# Side-chain swaps in a minibinder against a YafQ family toxin

The target is a bacterial YafQ family addiction module toxin component.

Target sequence: MAKYTILYHRKFVKDYEKLSNNDRLLVDEVIEKLANGEILDQKYKDHKLKGNLKDFRECHVKPDLLLMYEIQENILHLNLMRVGSHSDLFKK

Starting binder: SDEELRAEIRQLAREALAERGITDPRKVDMLEIQLYFAVRQQGVERFRRMSHEEKLEMARQQFEFARRHYQ

Predicted structure:
Amino acid sequence: MAKYTILYHRKFVKDYEKLSNNDRLLVDEVIEKLANGEILDQKYKDHKLKGNLKDFRECHVKPDLLLMYEIQENILHLNLMRVGSHSDLFKK
Amino acid sequence: SDEELRAEIRQLAREALAERGITDPRKVDMLEIQLYFAVRQQGVERFRRMSHEEKLEMARQQFEFARRHYQ
């Protein structure tokens, strides 16, 4: 049993469906690690975001494939918010 | 079949929202999409082995998350 219940943001669903099959597999692997409560390897560059996104974290599934997520430890939820390139997530 | 799965998920979405007095079909549609995705990602076989109460709790959790982040 995974440690965290996974919840899917509507934007995450749309983001994920745009990914190639290979990228989906990489993302799934990282999600599994997070849902099991694993500490991500330094190569994933996992960190908190700032400003209006301060409740969220991002990690690098690969150099230009980012996963934005939130962990609510009190209720053991892993909330998946966005996934995609830097420009997909932060472009204005 | 996929049609039968979607129908079951839509019914769970209706039931979860009805517990809160919500019958708006747009909100049912939104929850169905997220639940369907979750079921496909986590395993249709696993979902089919879940009790009705476990399935309904899944729907409740997803709705509470949606409420908090989308209004």
């Amino acid at each position: 049993m995974a440690k965290y219940t996974i919840l899917y943001h509507r934007k995450f669903v749309k983001d994920y469906e745009k990914l190639s099959n290979n990228d989906r597999l990489l993302v799934d692997e990282v999600i599994e690690k997070l849902a099991n409560g694993e500490i991500l390897d330094q190569k994933y560059k996992d960190h908190k975001l700032k400003g209006n996104l301060k409740d969220f974290r991002e990690c690098h599934v690969k150099p230009d494939l980012l996963l934005m997520y939130e962990i609510q430890e009190n209720i053991l939820h892993l909330n998946l918010m966005r996934v995609g390139s830097h420009s997909d997530l932060f472009k204005k | 079949s996929d049609e039968e799965l979607r129908a079951e998920i839509r019914q769970l979405a209706r039931e979860a929202l009805a517990e809160r007095g919500i019958t708006d079909p747009r909100k049912v549609d939104m929850l169905e999409i997220q639940l369907y995705f979750a079921v496909r990602q986590q395993g249709v076989e696993r979902f089919r082995r879940m009790s009705h109460e476990e399935k309904l709790e899944m729907a409740r959790q997803q709705f509470e998350f949606a409420r908090r982040h989308y209004q």

All structures and binding changes here come from a computational model, and none is measured.

## 1. Q34W and F37W

Q: What do Q34W and F37W do together in the binder's second helix?

A: They are expected to hurt badly. Binder Gln34 originally hydrogen-bonds to the target's Tyr8 backbone, while Phe37 nestles against target Tyr8, Phe12, Val13 and Tyr16. The tryptophans leave no dependable docking, perhaps through crowding. The starting design stays the baseline, which changes only when a candidate outperforms it.

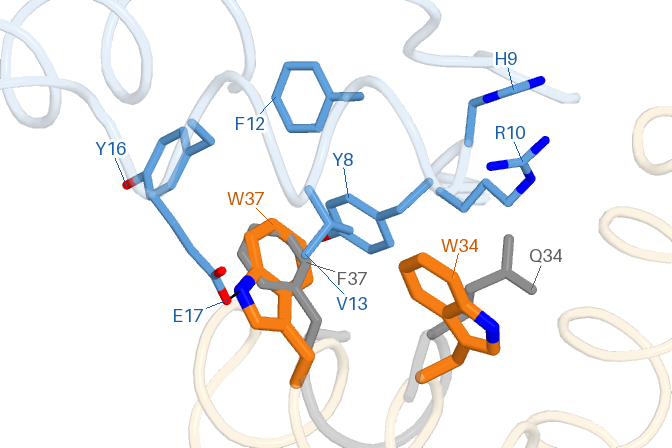
Q34W and F37W near target Tyr8, Arg10 and Tyr16, with old side chains gray, new ones orange and target residues blue. Here and below, any dashes link polar atoms that lie close in one sampled model; a bond that most other predictions lack is treated as absent in the text.

## 2. F37Y

Q: How does F37Y, which adds just a hydroxyl, fare?

A: It underperforms in silico. Binder Tyr37 hydrogen-bonds to target Glu17 but loses phenylalanine's contacts with Phe12 and Val13. The new bond may not repay that loss of nonpolar contact.

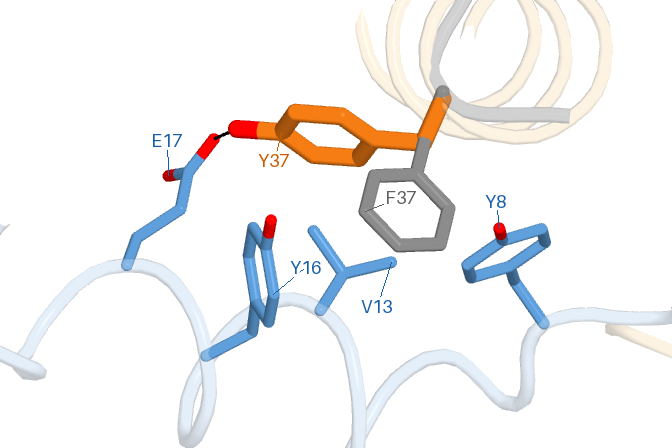
F37Y near target Tyr8, Val13, Tyr16 and Glu17, with the old binder laid onto the new pose.

## 3. H69Y

Q: What about H69Y, in the binder's closing loop?

A: It is expected to make little difference. Like histidine, tyrosine touches target Phe56 and Met81 and hydrogen-bonds to Glu70. An added contact with target His9 brings no evident benefit, and the binder keeps His69.

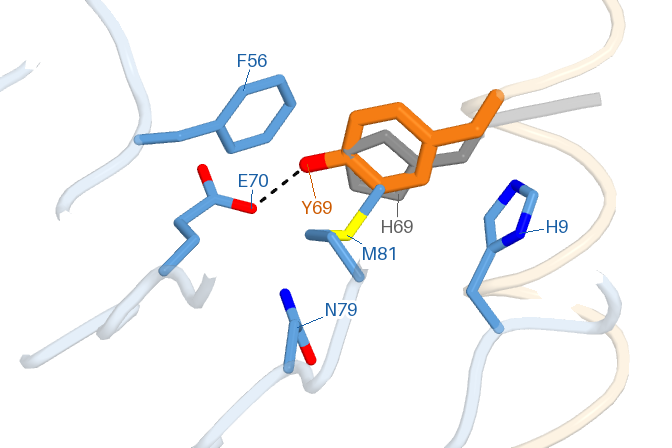
H69Y beside target His9, Phe56, Glu70 and Met81.

## 4. I33L and Y70R

Q: What follows from pairing I33L in the second helix with Y70R in the closing loop?

A: The pair outperforms in silico and becomes the baseline. Binder position 33 has no lasting target contact before or after, and Arg70 gives up tyrosine's contact with target Arg10. Binder His69, however, gains a backbone hydrogen bond with target His9. The loop may settle more favorably, though neither swap can be credited alone.

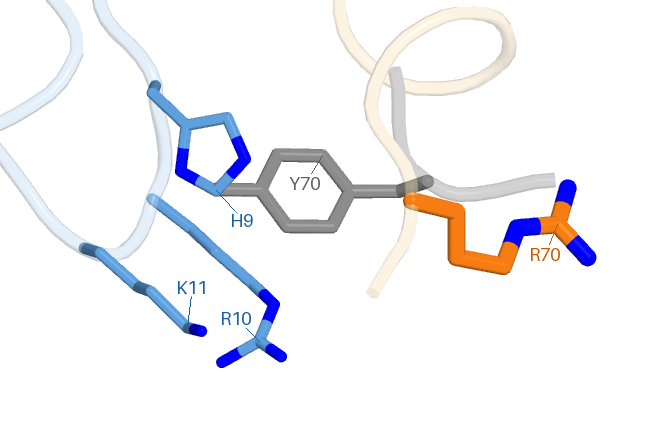
Y70R near target His9, Arg10 and Lys11.

## 5. R60K

Q: Does R60K, in the fourth helix, matter?

A: The candidate ties with the baseline in silico and is not kept. Both side chains are positive and neither engages the target steadily. Neighboring binder Gln61 loses contact with target His77 at no apparent cost.

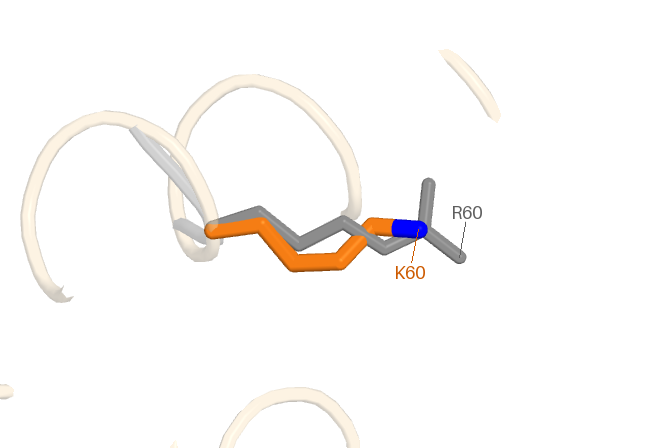
R60K, with no target residue close enough to draw.

## 6. F37E and Q41E

Q: How does the second helix respond to F37E with Q41E?

A: A large loss is expected, and no reliable complex emerges. Binder Phe37 normally covers a nonpolar patch, and Gln41 hydrogen-bonds to target Tyr16 and Asp28. Glutamate probably suits neither place, since it would bury charge at 37 and face another acid at 41.

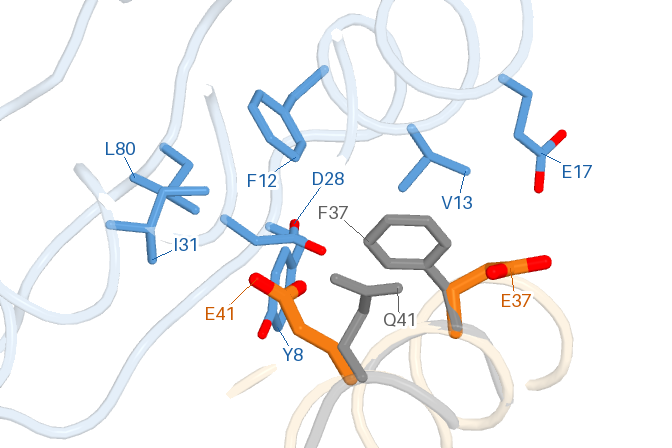
F37E and Q41E laid onto the earlier pose, near target Tyr8, Phe12, Glu17 and Asp28.

## 7. Q61W

Q: What does Q61W do in the fourth helix?

A: It is expected to hurt. Tryptophan keeps glutamine's contact with target His77 and also reaches Ile75. The contacts do not explain the decline.

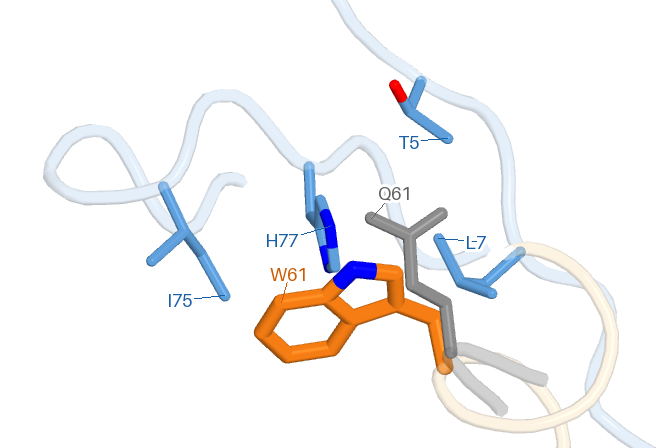
Q61W near target Leu7, Ile75 and His77.

## 8. Q61V and Q62H

Q: And the adjacent swaps Q61V and Q62H?

A: Together they underperform in silico. Binder Val61 touches target Leu7 instead of His77. His62 still meets Leu7 but lacks glutamine's hydrogen bond to the target's Tyr8 backbone, and binder Gln42 also loses its bond to Tyr8. Weaker anchoring there is a plausible cause.

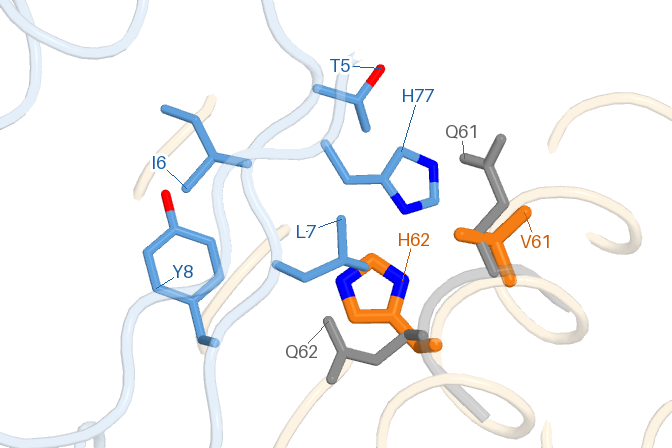
Q61V and Q62H near target Leu7, Tyr8 and His77.

## 9. F65M

Q: What happens with F65M, further along the fourth helix?

A: This swap is expected to hurt severely. Binder Phe65 lies against target Leu7, Tyr8, His9, Asn79 and Met81, whereas the methionine version finds no convincing placement. A flexible chain apparently cannot replace that flat ring.

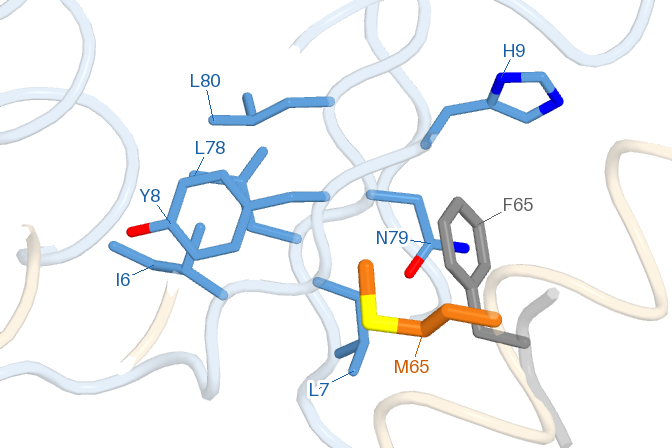
F65M laid onto the earlier pose, near target Leu7, Tyr8, His9 and Asn79.

## 10. A66L

Q: How does A66L, one position over, compare?

A: It is expected to help, and it joins the baseline. Alanine makes no lasting target contact, but leucine reaches target Arg10, probably filling space beside its hydrocarbon stem. Binder Gln61 lets go of target His77.

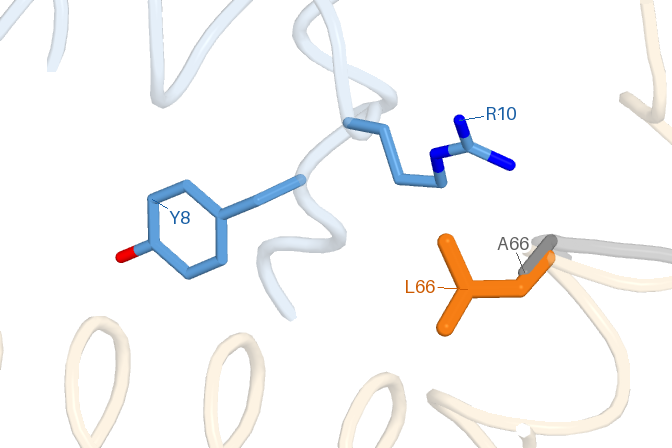
A66L near target Tyr8 and Arg10.

## 11. K55L and Q62H

Q: What comes of K55L with Q62H, both in the fourth helix?

A: The candidate underperforms by a wide margin in silico. Binder position 55 stays clear of the target, while His62 again lacks the bond to the target's Tyr8 backbone. That recurring loss suggests Gln62 matters, although Q62H is never tested alone.

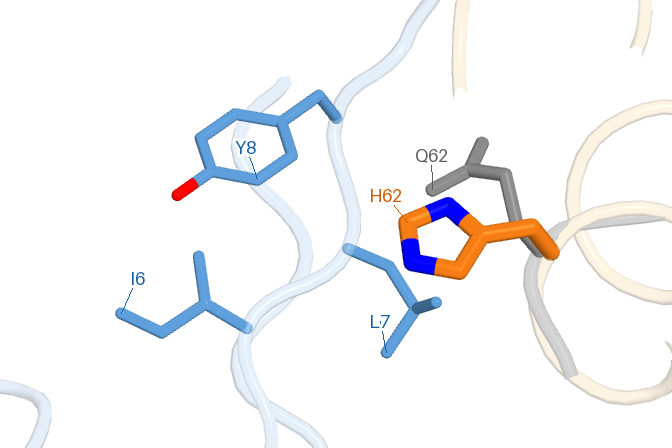
Q62H beside target Ile6, Leu7 and Tyr8.

## 12. H69Y

Q: How does H69Y fare on the present baseline?

A: This time it is expected to hurt greatly. Tyrosine preserves histidine's contacts with target His9 and Met81, adds Phe56 and hydrogen-bonds to Glu70, so the contacts offer no explanation. The binder now carries Leu33, Leu66 and Arg70, and the swap's effect seems to depend on that context.

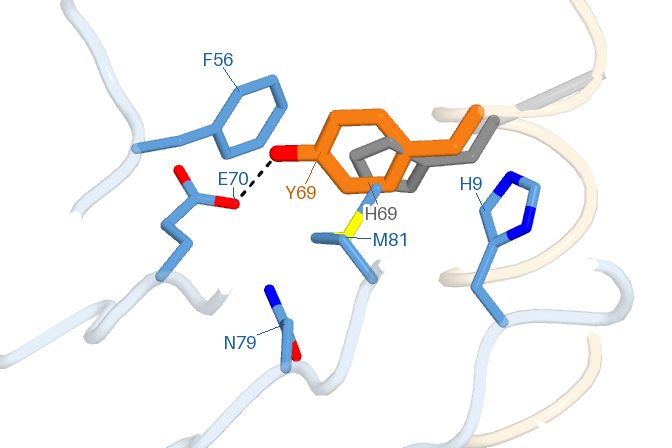
H69Y near target His9, Phe56, Glu70 and Met81.

## 13. Q34E and H69A

Q: What is the effect of Q34E with H69A?

A: In silico, the pair underperforms drastically, with no trustworthy docking. Glutamate puts charge where binder Gln34 donates a hydrogen bond to the target's Tyr8 backbone. Alanine removes the loop ring that touches target His9 and Met81. Either could be responsible.

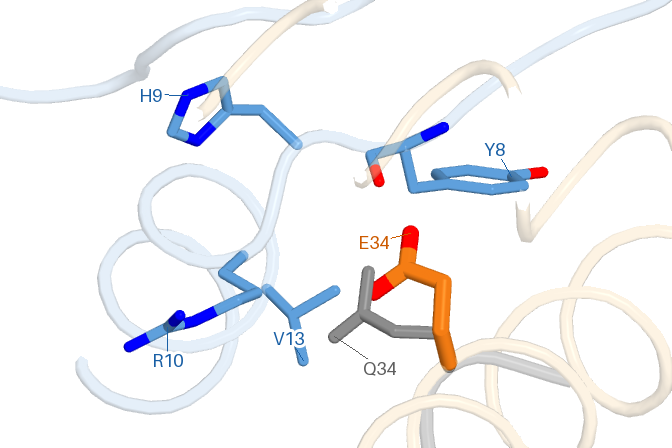
Q34E laid onto the earlier pose, near target Tyr8, Arg10 and Val13.

## 14. F37A and Q42E

Q: Where do F37A and Q42E leave the second helix?

A: They are expected to hurt heavily, and the binder's placement becomes uncertain. Alanine would leave the patch around target Phe12 and Val13 largely uncovered. Glutamate may also disturb the hydrogen bond from binder Gln42 to target Tyr8.

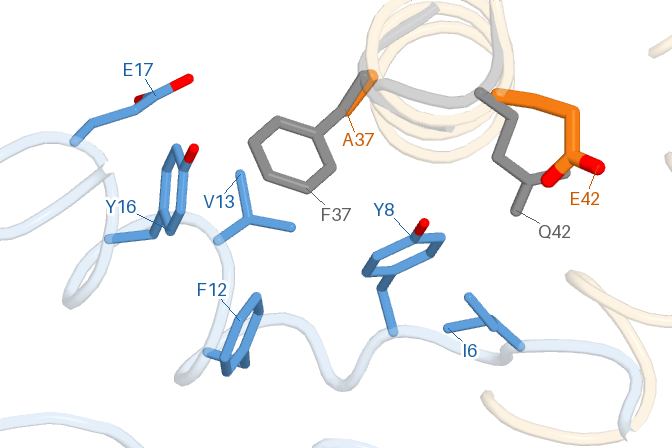
F37A and Q42E laid onto the earlier pose, near target Tyr8, Phe12, Val13 and Tyr16.

## 15. F37L and A38K

Q: What about F37L combined with A38K?

A: This candidate also underperforms sharply in silico, yielding no credible complex. Leucine is nonpolar but lacks phenylalanine's broad face. Lysine brings length and charge where little Ala38 sits against target Tyr8. Both could spoil the fit.

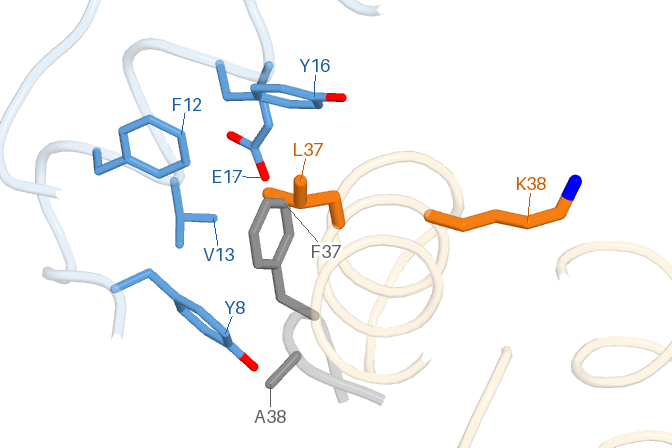
F37L and A38K near target Tyr8, Phe12, Val13 and Tyr16.

## 16. F37W and Q71H

Q: How does F37W do alongside Q71H, at the binder's tip?

A: The expected harm is large. Trp37 keeps phenylalanine's partners and hydrogen-bonds to target Glu17. His71 forms a backbone hydrogen bond with target Lys11, which glutamine only grazes. These contacts do not account for the drop, and neither swap can be singled out.

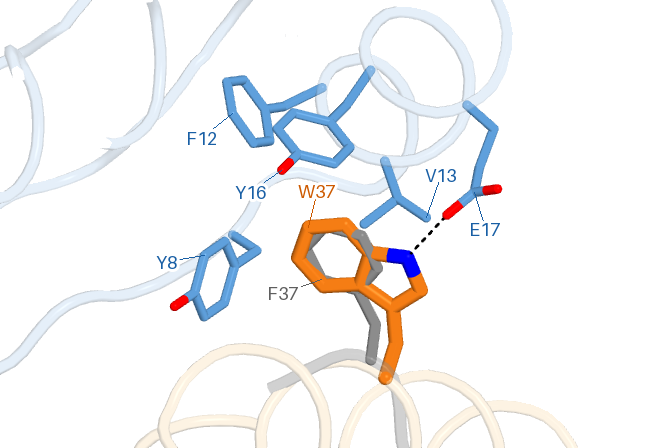
F37W among target Tyr8, Phe12, Val13, Tyr16 and Glu17.

## 17. Q34I

Q: What does Q34I do on its own in the second helix?

A: It outperforms in silico and is carried forward. Isoleucine forfeits the hydrogen bond to the target's Tyr8 backbone but keeps Arg10 and gains Val13. Binder Leu66 now meets target His9, and Gln61 regains target His77. Compact nonpolar contact seems worth more here than the bond.

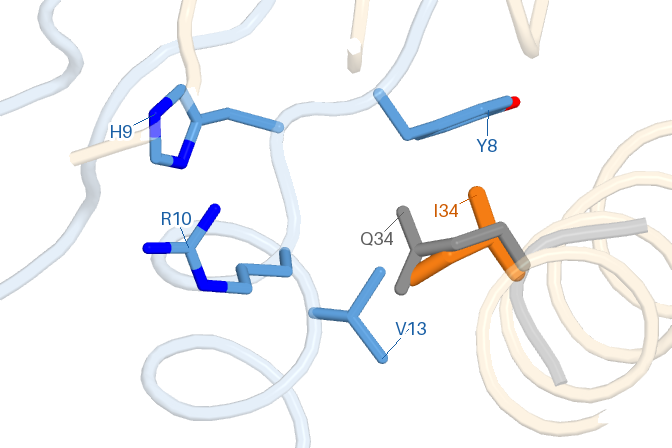
Q34I near target Tyr8, Arg10 and Val13.

## 18. F65Y

Q: What does the extra hydroxyl of F65Y do?

A: It is expected to hurt substantially. The binder docks differently, and Tyr65 merely brushes target Leu7, losing phenylalanine's contacts with Tyr8, His9, Asn79 and Met81. The site probably has no room or partner for a hydroxyl.

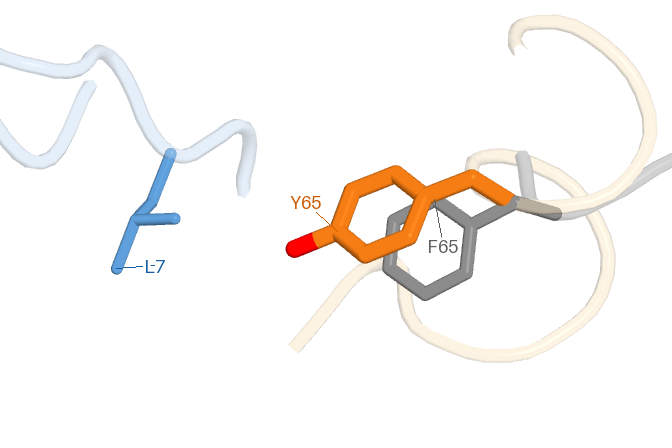
F65Y near target Leu7, with the old binder laid onto the new pose.

## What the target wants from a binder

Candidate 17 is the best overall. Carrying I33L, Q34I, A66L and Y70R, it far outperforms the starting design in silico, with a confidently predicted interface.

Final binder: SDEELRAEIRQLAREALAERGITDPRKVDMLELILYFAVRQQGVERFRRMSHEEKLEMARQQFEFLRRHRQ

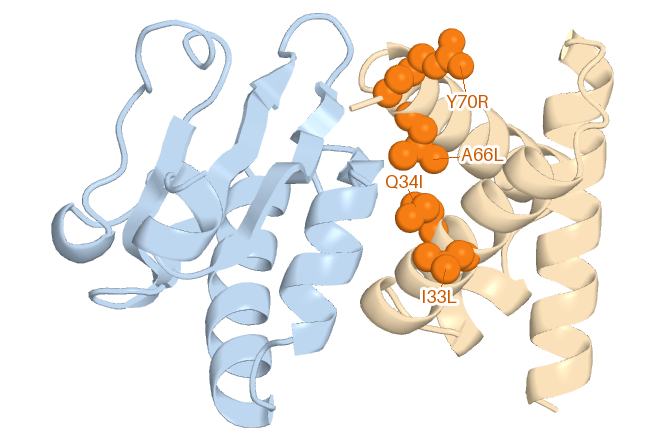
The final complex, target pale blue and binder pale orange, with side chains that differ from the start as orange spheres.

The predictions favor phenylalanine at binder positions 37 and 65, flanking target Tyr8. Phe37 covers target Phe12, Val13 and Tyr16, while Phe65 covers Leu7, His9, Asn79 and Met81. Every candidate replacing either underperforms, even with tyrosine alone.

Around these rings, the predictions favor medium-sized nonpolar side chains at binder positions 34 and 66, facing target residues His9 to Val13. They also support keeping small Ala38 and the hydrogen-bonding Gln41, Gln42 and Gln62, though that evidence comes from paired swaps. In the binder's loop they favor His69, along with Arg70, which arrives together with Leu33 and ends up making a backbone hydrogen bond with target Arg10.

The predictions argue against new charges on the contact face of the second helix, tryptophan at 61, and tyrosine at 69 in the later design. Extra contacts alone do not guarantee stronger predicted binding.